The target was an HPr domain-containing protein from Robinsoniella.

Target sequence: MKRFTCTFSSVEDILAFVDRAEKCDYNIDVKYDHVLVDGKSIMGLVSLGIEKTVEIICYSDLAVAETLVPGAIAA

Starting antibody Fv, with heavy (HC) and light (LC) variable domains each numbered sequentially: VH: QVQLQESGPGLVKPSETLSLTCTVSGFSGSILMISWIRQPPGKGLEWIGYIVTAGLARFHSPLKSRVTISVDTSKNQFSLKLSSVTAADTAVYYCAKVSEEYDPEVGIYKVFDYWGQGTLVTVSS VL: DIQMTQSPSSLSASVGDRVTITCRASENIRKLLAWYQQKQGKAPKLLLYAVSRLEDGVPSRFSGSGSGTDYTLTISSLQPEDFATYFCQHARYSPYTFGQGTKLEIK

The predicted pose of the binder on its target:
């Protein structure tokens, strides 16, 4: 399991994130506050909104933050 | 129930822009995801792209440079514009509602559960 | 992009026959596959999703199976109203492409 944080600045950032997440074979959750959203769900992430710092939770020890968010720094 | 209706000119001249509108009614949610699909006469289905009511669209890569999908959220109207059309763009154009759902075995999946009746657009001089 | 290839392209069968249509993906689509029925002059209609789940109102003679890259749609006892073109579609990642279709003709 790998975790990191990011902020979606726009809906375009959300759609690009989902494009990358859908290609991953492992499950991904996005956490904001006490809410978990499936990282492969366009509707879920759009509902969560933009300009919030979220935690990305990848259910694989092989996950690399940069695959999902280029330039990301692992937490 | 959710209903989709395509509208727009049925005839477009080569090199001009094809412009269609999808009007969605009977939907009570806050976020709507609409896809455009086309079907040349006697041929199969080609996914064009989608848009969500809160933002930008994604497109099929062969059409990407020519396609704009947009939404007027105040009217639940979704627009498709395809520039520089040729006879190869002659097709029935559908809009369809995208539903995202969860299945315990496969996870998040997307389906096109409601379709408009389709509108034929002919590209001819 | 993921390419979806259906087989056969067309098929003739008699009422009461068992019919099988196959769909092959160019890569693993993890059972993220739907089937659509399109009658002549009409919009496509969703039949099955997540491989084997029936959309509401779809008769139980329709069934689906498969995993990885290979999937099937089966009609256990063909009825006259099943005369249509059938499409598979993957939902693994965009673009969400369709198979080229299988036209089912009744003998």
């Amino acid at each position: 399991m790998k975790r990191f944080t990011c902020t979606f600045s726009s809906v375009e950032d959300i759609l690009a994130f989902v494009d990358r997440a859908e290609k991953c074979d492992y499950n991904i959750d996005v956490k904001y506050d006490h809410v978990l959203v499936d990282g492969k769900s366009i509707m879920g992430l759009v509902s969560l909104g933009i300009e919030k710092t979220v935690e990305i939770i990848c259910y694989s020890d092989l996950a690399v933050a940069e695959t999902l968010v280029p330039g990301a720094i692992a937490a | 129930q959710v209903q989709l209706q395509e509208s727009g000119p049925g005839l477009v001249k080569p090199s001009e822009t094809l412009s269609l509108t999808c009007t969605v009614s009977g939907f009570s949610g806050s976020i709507l995801m609409i896809s455009w699909i086309r079907q040349p006469p006697g041929k199969g289905l080609e996914w064009i792209g989608y848009i969500v009511t809160a933002g930008l669209a994604r497109f099929h890569s062969p059409l990407k440079s020519r396609v704009t999908i947009s939404v007027d959220t105040s009217k639940n109207q979704f627009s498709l514009k395809l520039s520089s059309v040729t006879a190869a763009d002659t097709a029935v154009y559908y809009c369809a509602k995208v539903s995202e759902e969860y299945d315990p075995e496969v996870g998040i999946y997307k389906v096109f559960d409601y379709w408009g009746q389709g509108t034929l657009v002919t590209v001819s001089s | 992009d993921i390419q979806m290839t259906q087989s056969p392209s067309s098929l003739s069968a008699s009422v009461g026959d068992r019919v099988t249509i196959t769909c092959r993906a160019s890569e693993n689509i993890r059972k993220l596959l739907a089937w659509y029925q399109q009658k002549q002059g009409k919009a496509p209609k969703l039949l099955l999703y997540a491989v084997s789940r029936l959309e509401d109102g779809v008769p139980s003679r329709f069934s689906g199976s498969g995993s990885g890259t290979d999937y099937t749609l089966t009609i256990s006892s063909l009825q006259p109203e099943d005369f249509a073109t059938y499409f598979c579609q993957h939902a693994r990642y965009s673009p969400y492409t369709f198979g080229q279709g299988t036209k089912l003709e009744i003998k």

Every complex described here was modeled, so both structures and binding outcomes are predictions rather than measurements.

## Candidate 1

The first candidate combined HC I108L with LC R30I/Y93S. HC I108, in CDR-H3, rested against target D38 and S41. LC R30, in CDR-L1, lay near the like-charged target K40, and LC Y93, in CDR-L3, against target E22 and K23.

These substitutions seemed not to matter for predicted binding, and the parent was kept. HC L108 added contact with target K40, while LC I30 made no stable contact and S93 retained only target E22. Relief from repulsion may have offset lost packing.

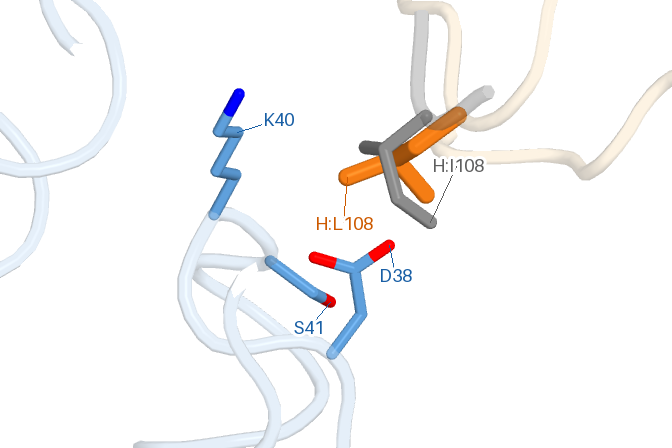
HC I108L beside target D38, K40 and S41, with the old side chain gray, the new one orange and target residues blue. Dashes in these pictures mark polar contacts in a single prediction; the text goes by what most predictions agree on, which may be fewer bonds.

## Candidate 2

HC I108Y was paired with LC Y96F. The isoleucine contacted target D38 and S41, and the CDR-L3 tyrosine hydrogen-bonded to target E22.

The verdict was reduced predicted binding. HC Y108 kept the same neighbors, but LC F96, lacking a hydroxyl, only grazed target E22. LC R92 also lost its bond to that residue's backbone. Weaker anchoring of the glutamate was a plausible cause.

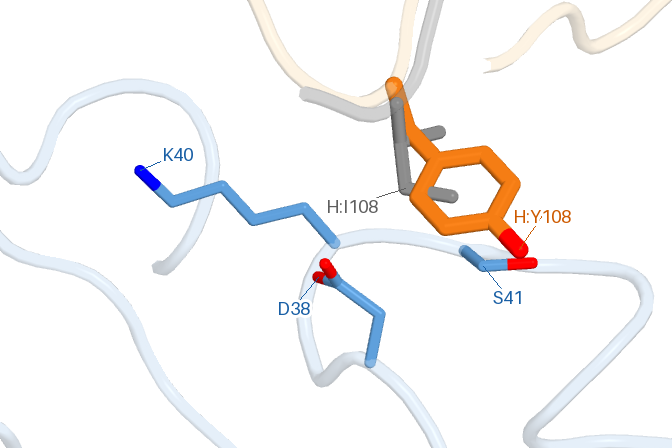
HC I108Y with target D38, K40 and S41.

## Candidate 3

LC R92F/S94E altered CDR-L3. R92 formed a salt bridge with target D25 and hydrogen bonds to the backbone of target E22 and K23. LC S94 only brushed target D19 and E22.

The pair was expected to weaken the complex. LC F92 merely leaned on target K23, and LC E94 brought negative charge near target D19. Both probably suited this acidic surface poorly, despite new bonds from LC R30 to the target backbone.

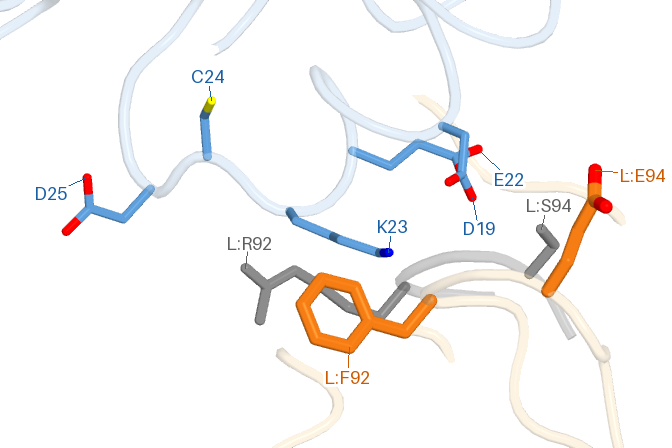
LC R92F/S94E with target D19, E22, K23, C24 and D25.

## Candidate 4

HC I108Y returned alongside LC Y93P. The original residues lay against target D38 and S41, and target E22 and K23, respectively.

The modeled grip was far looser than the parent's, and no reliable binding arrangement emerged. Since HC Y108 had allowed one in candidate 2, suspicion fell on the proline, which may have distorted CDR-L3.

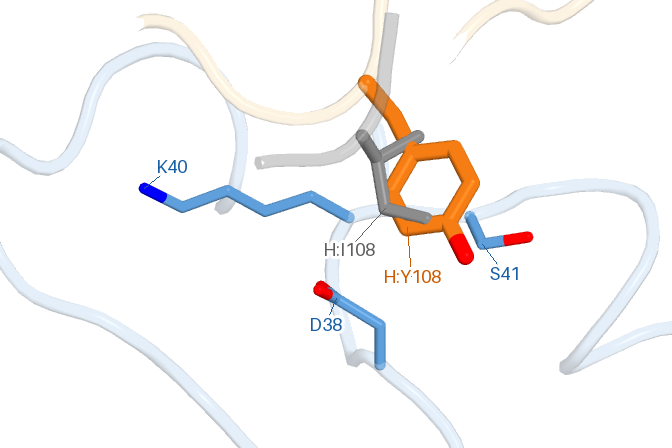
HC I108Y beside target D38, K40 and S41.

## Candidate 5

Next came HC I31N/M33I/K110R. In CDR-H1, I31 touched target M43, V46 and S47, and M33 touched target I42. HC K110, in CDR-H3, also touched target I42 and formed a salt bridge with target E22.

Predicted binding stayed put, and so did the parent. HC N31 retained only target M43, which HC I33 now reached too. HC R110 preserved the salt bridge and added a bond to the target K40 backbone. Gains and losses may have balanced.

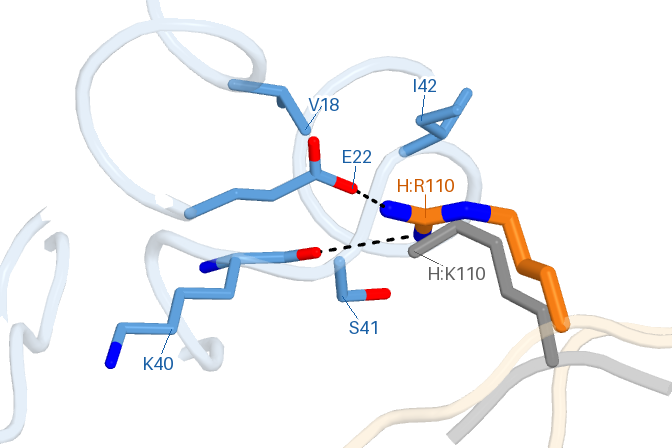
HC K110R with target V18, E22, K40, S41 and I42.

## Candidate 6

HC I31W/K110L replaced the isoleucine against target M43, V46 and S47, and the lysine paired with target E22.

This seemed to hurt predicted binding. HC W31 still covered target M43 and V46, but HC L110 could not form a salt bridge. Position 31 had shed more contact in candidate 5 without a net penalty, making the missing charge the likelier explanation.

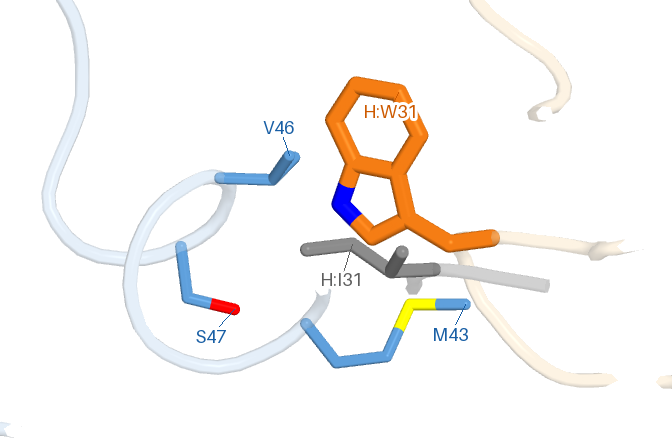
HC I31W with target M43, V46 and S47.

## Candidate 7

HC M33W/I108D changed the methionine on target I42 and the isoleucine on target D38 and S41.

The computed verdict was reduced binding. HC D108 placed one carboxylate near another, target D38. HC W33 reached target I42 and M43, but HC E100 and K110 lost their packing against that isoleucine. Repulsion and crowding could both have contributed.

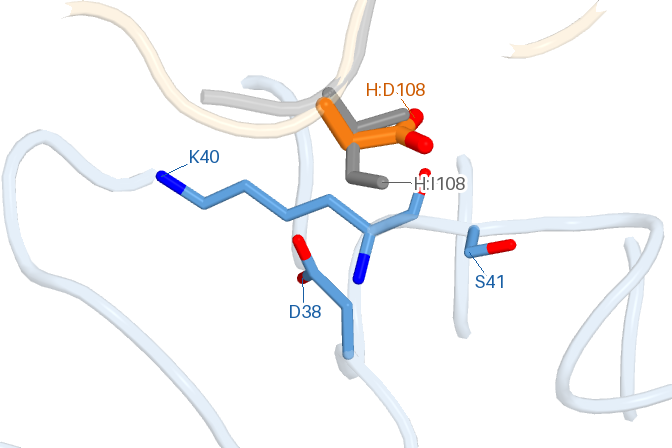
HC I108D with target D38, K40 and S41.

## Candidate 8

HC L56A/R58K, in CDR-H2, accompanied LC Y93S. HC L56 touched target E12, while HC R58 lay on target L15 and formed a salt bridge with target D19. LC Y93 contacted target E22 and K23.

The combination was expected to strengthen the complex, and it became the parent. Though smaller, HC A56 touched target V11, E12 and L15, suggesting that the loop sat closer to this helix. HC K58 kept the salt bridge, and LC S93 touched target K23. Y93S had also appeared in the neutral first candidate, which hinted at CDR-H2 without proving its role.

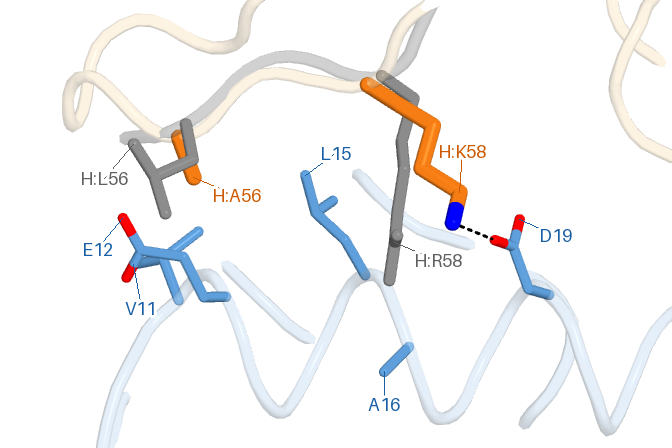
HC L56A/R58K with target V11, E12, L15, A16 and D19.

## Candidate 9

HC M33W/I108Y was made in the new parent, where M33 contacted target I42 and HC I108 contacted target D38, K40 and S41.

The model gripped the target more loosely than the parent did. HC Y108 lost target K40. HC W33 again reached target I42 and M43, while HC Y50, E100 and K110 all stopped packing on the isoleucine. This repeated pattern suggested that tryptophan displaced its neighbors.

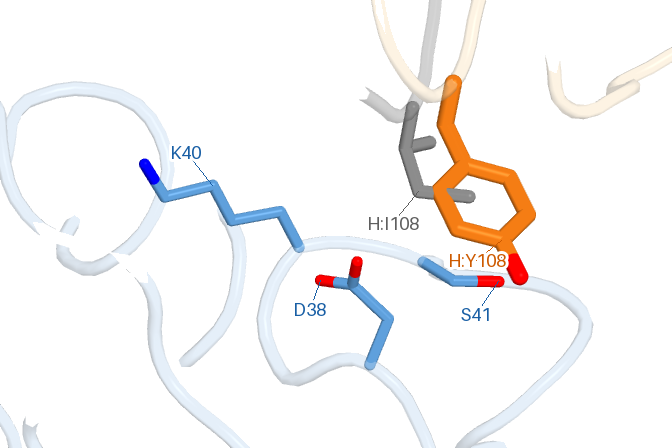
HC I108Y near target D38, K40 and S41.

## Candidate 10

HC M33I/I108S revisited those positions, which faced target I42 and target D38, K40 and S41, respectively.

Predicted binding went up, and both substitutions were carried forward. HC I33 contacted target I42 and M43. HC S108 hydrogen-bonded to target D38 through both side chain and backbone, and the backbones of HC P104 and V106 gained bonds to target N27 and K40. A small polar residue may have let CDR-H3 settle against this polar surface, although serine was never tested alone.

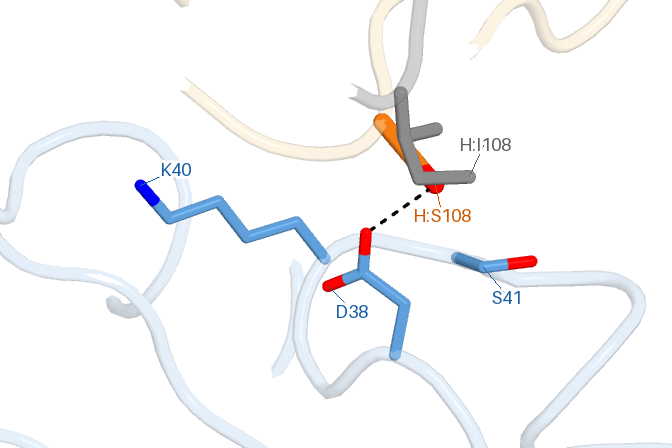
HC I108S with target D38, K40 and S41.

## Candidate 11

HC I33Y/A57E/Y102M spanned all three heavy-chain CDRs. I33 lay on target I42 and M43, whereas HC A57 and Y102 only skimmed target L15 and D38, respectively.

The set seemed to hurt predicted binding severely, and the complex could not be modeled with confidence. Another aromatic at HC 33 may have crowded the site, but there were no trustworthy contacts to separate the three effects.

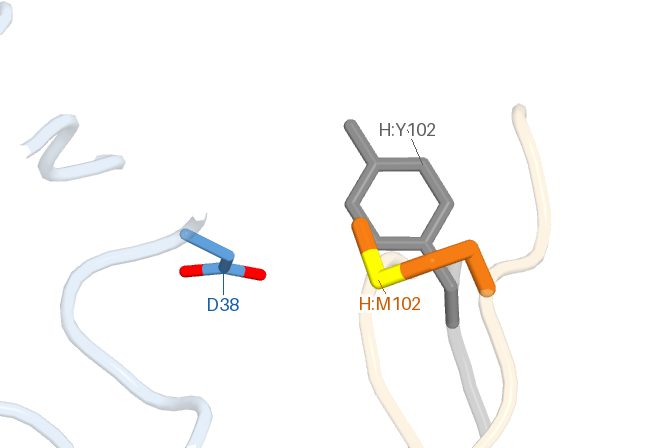
HC Y102M near target D38, with the variant overlaid on the earlier design's pose.

## Candidate 12

HC A56L/A57R enlarged two CDR-H2 alanines. The first touched target V11, E12 and L15, and the second lightly met target L15.

The verdict was greatly reduced predicted binding. Both new residues kept the same neighbors, HC V52 gained target I42, and LC S93 lost target K23. These modest shifts did not explain so large a drop, though the loop may have had little room for bulk.

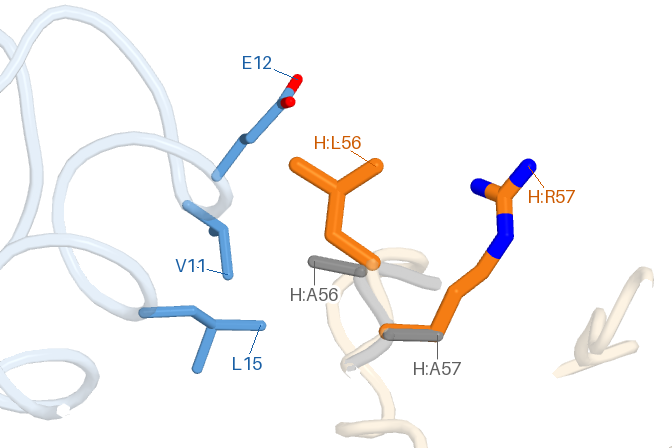
HC A56L/A57R with target V11, E12 and L15.

## Candidate 13

LC R30H/S94Y followed. In this parent, R30 formed a salt bridge with target D25 and bonded to its backbone, while remaining near target K40. LC S94 hydrogen-bonded to target D19.

The pair was expected to weaken the complex. LC H30 offered target D25 a hydrogen bond but no salt bridge. LC Y94 packed against target D19 instead of bonding to it, and its backbone bonded to target E22. Poorer pairing with the two aspartates probably outweighed the gains.

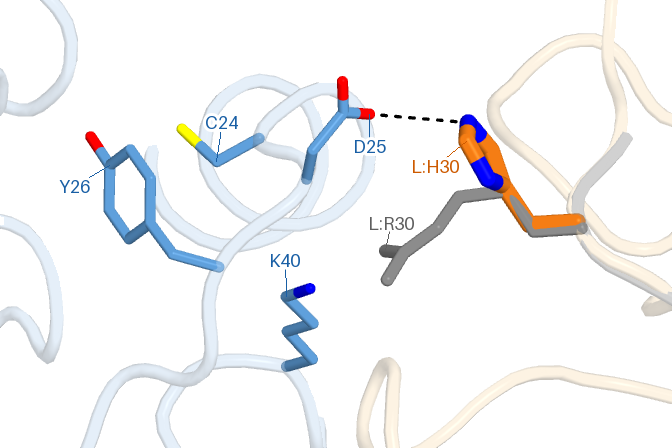
LC R30H with target C24, D25, Y26 and K40.

## Candidate 14

HC I31N was combined with LC E55Q. The isoleucine touched target M43 and V46, while the CDR-L2 glutamate had no consistent target contact.

The modeled grip was tighter than the parent's, so this candidate replaced it. HC N31 touched only target M43, and LC Q55 remained out of contact, so the contacts did not explain the gain. Removing a negative charge may have helped against an acidic surface.

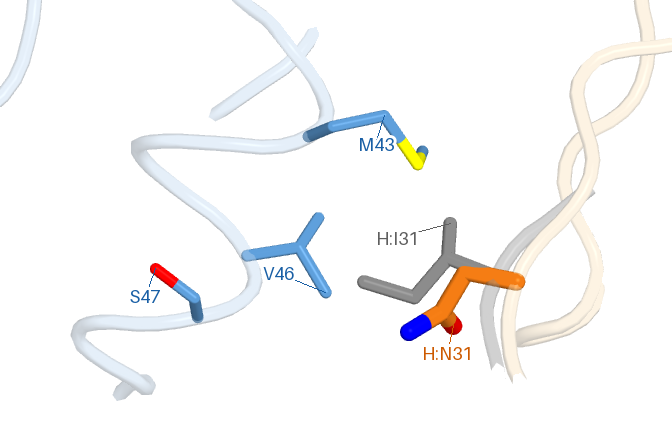
HC I31N with target M43, V46 and S47.

## Candidate 15

HC V52L/S108P was joined by LC R92K. HC V52, in CDR-H2, grazed target V11, L15 and I42, and HC S108 hydrogen-bonded to target D38. LC R92 paired with target D25 and bonded to the backbone of target E22 and K23.

Predicted binding went down sharply. HC L52 packed on target L15 and I42, but HC P108, with neither hydroxyl nor backbone NH, lost the bonds to target D38. Those from HC P104 and V106 vanished too, and LC K92 kept only the salt bridge. Dismantling this polar network probably cost more than the packing supplied.

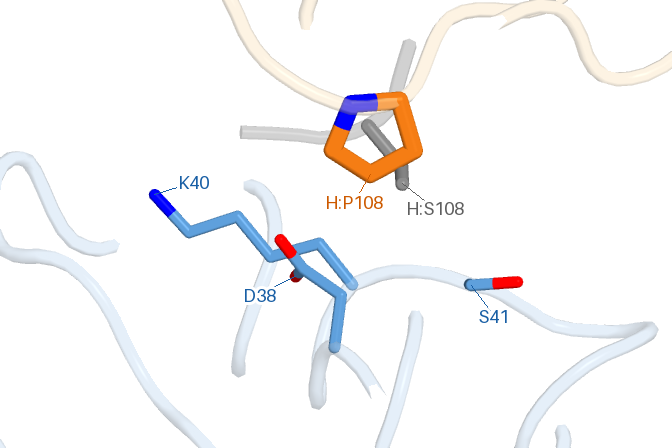
HC S108P with target D38, K40 and S41.

## What the predictions favored

Candidate 14 was the best design, carrying HC I31N/M33I/L56A/R58K/I108S and LC E55Q/Y93S. Its interface was modeled with confidence, and its predicted binding far exceeded the start's.

Final sequence: VH: QVQLQESGPGLVKPSETLSLTCTVSGFSGSNLIISWIRQPPGKGLEWIGYIVTAGAAKFHSPLKSRVTISVDTSKNQFSLKLSSVTAADTAVYYCAKVSEEYDPEVGSYKVFDYWGQGTLVTVSS VL: DIQMTQSPSSLSASVGDRVTITCRASENIRKLLAWYQQKQGKAPKLLLYAVSRLQDGVPSRFSGSGSGTDYTLTISSLQPEDFATYFCQHARSSPYTFGQGTKLEIK

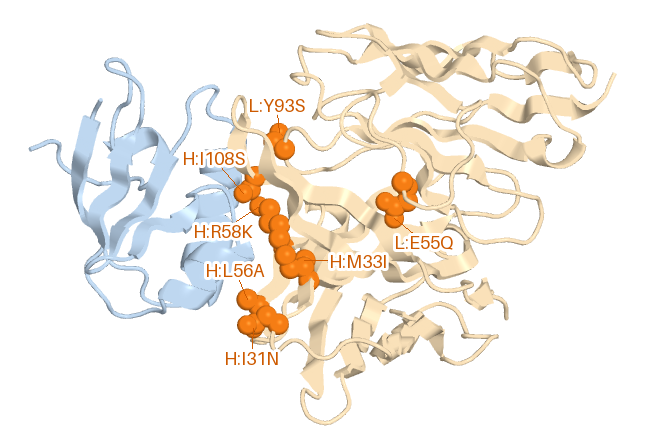
The final complex, with the target pale blue, the binder pale orange and side chains differing from the start as orange spheres.

Because substitutions always came in groups, individual preferences remained inferences. The predictions favored positive charges and hydrogen-bond donors facing the target's acids: HC K58 and LC S94 at D19, HC K110 and LC Y96 at E22, and LC R30 and R92 at D25. Arginine at LC 92 also engaged the target backbone, which lysine did not.

Elsewhere they favored compact side chains: HC A56 against the target's V11–L15 helix, HC I33 on target I42 and M43, and polar HC S108 at target D38. HC Y50 on target L15 and I42, and HC E100 bonding to target S41 and the backbone of I42 and M43, were never varied but remained part of the interface.

The predictions argued against aromatics at HC 33, larger residues at HC 56 and 57, tyrosine or aspartate at HC 108, proline at HC 108 or LC 93, and stripping the target's acidic residues of their partners.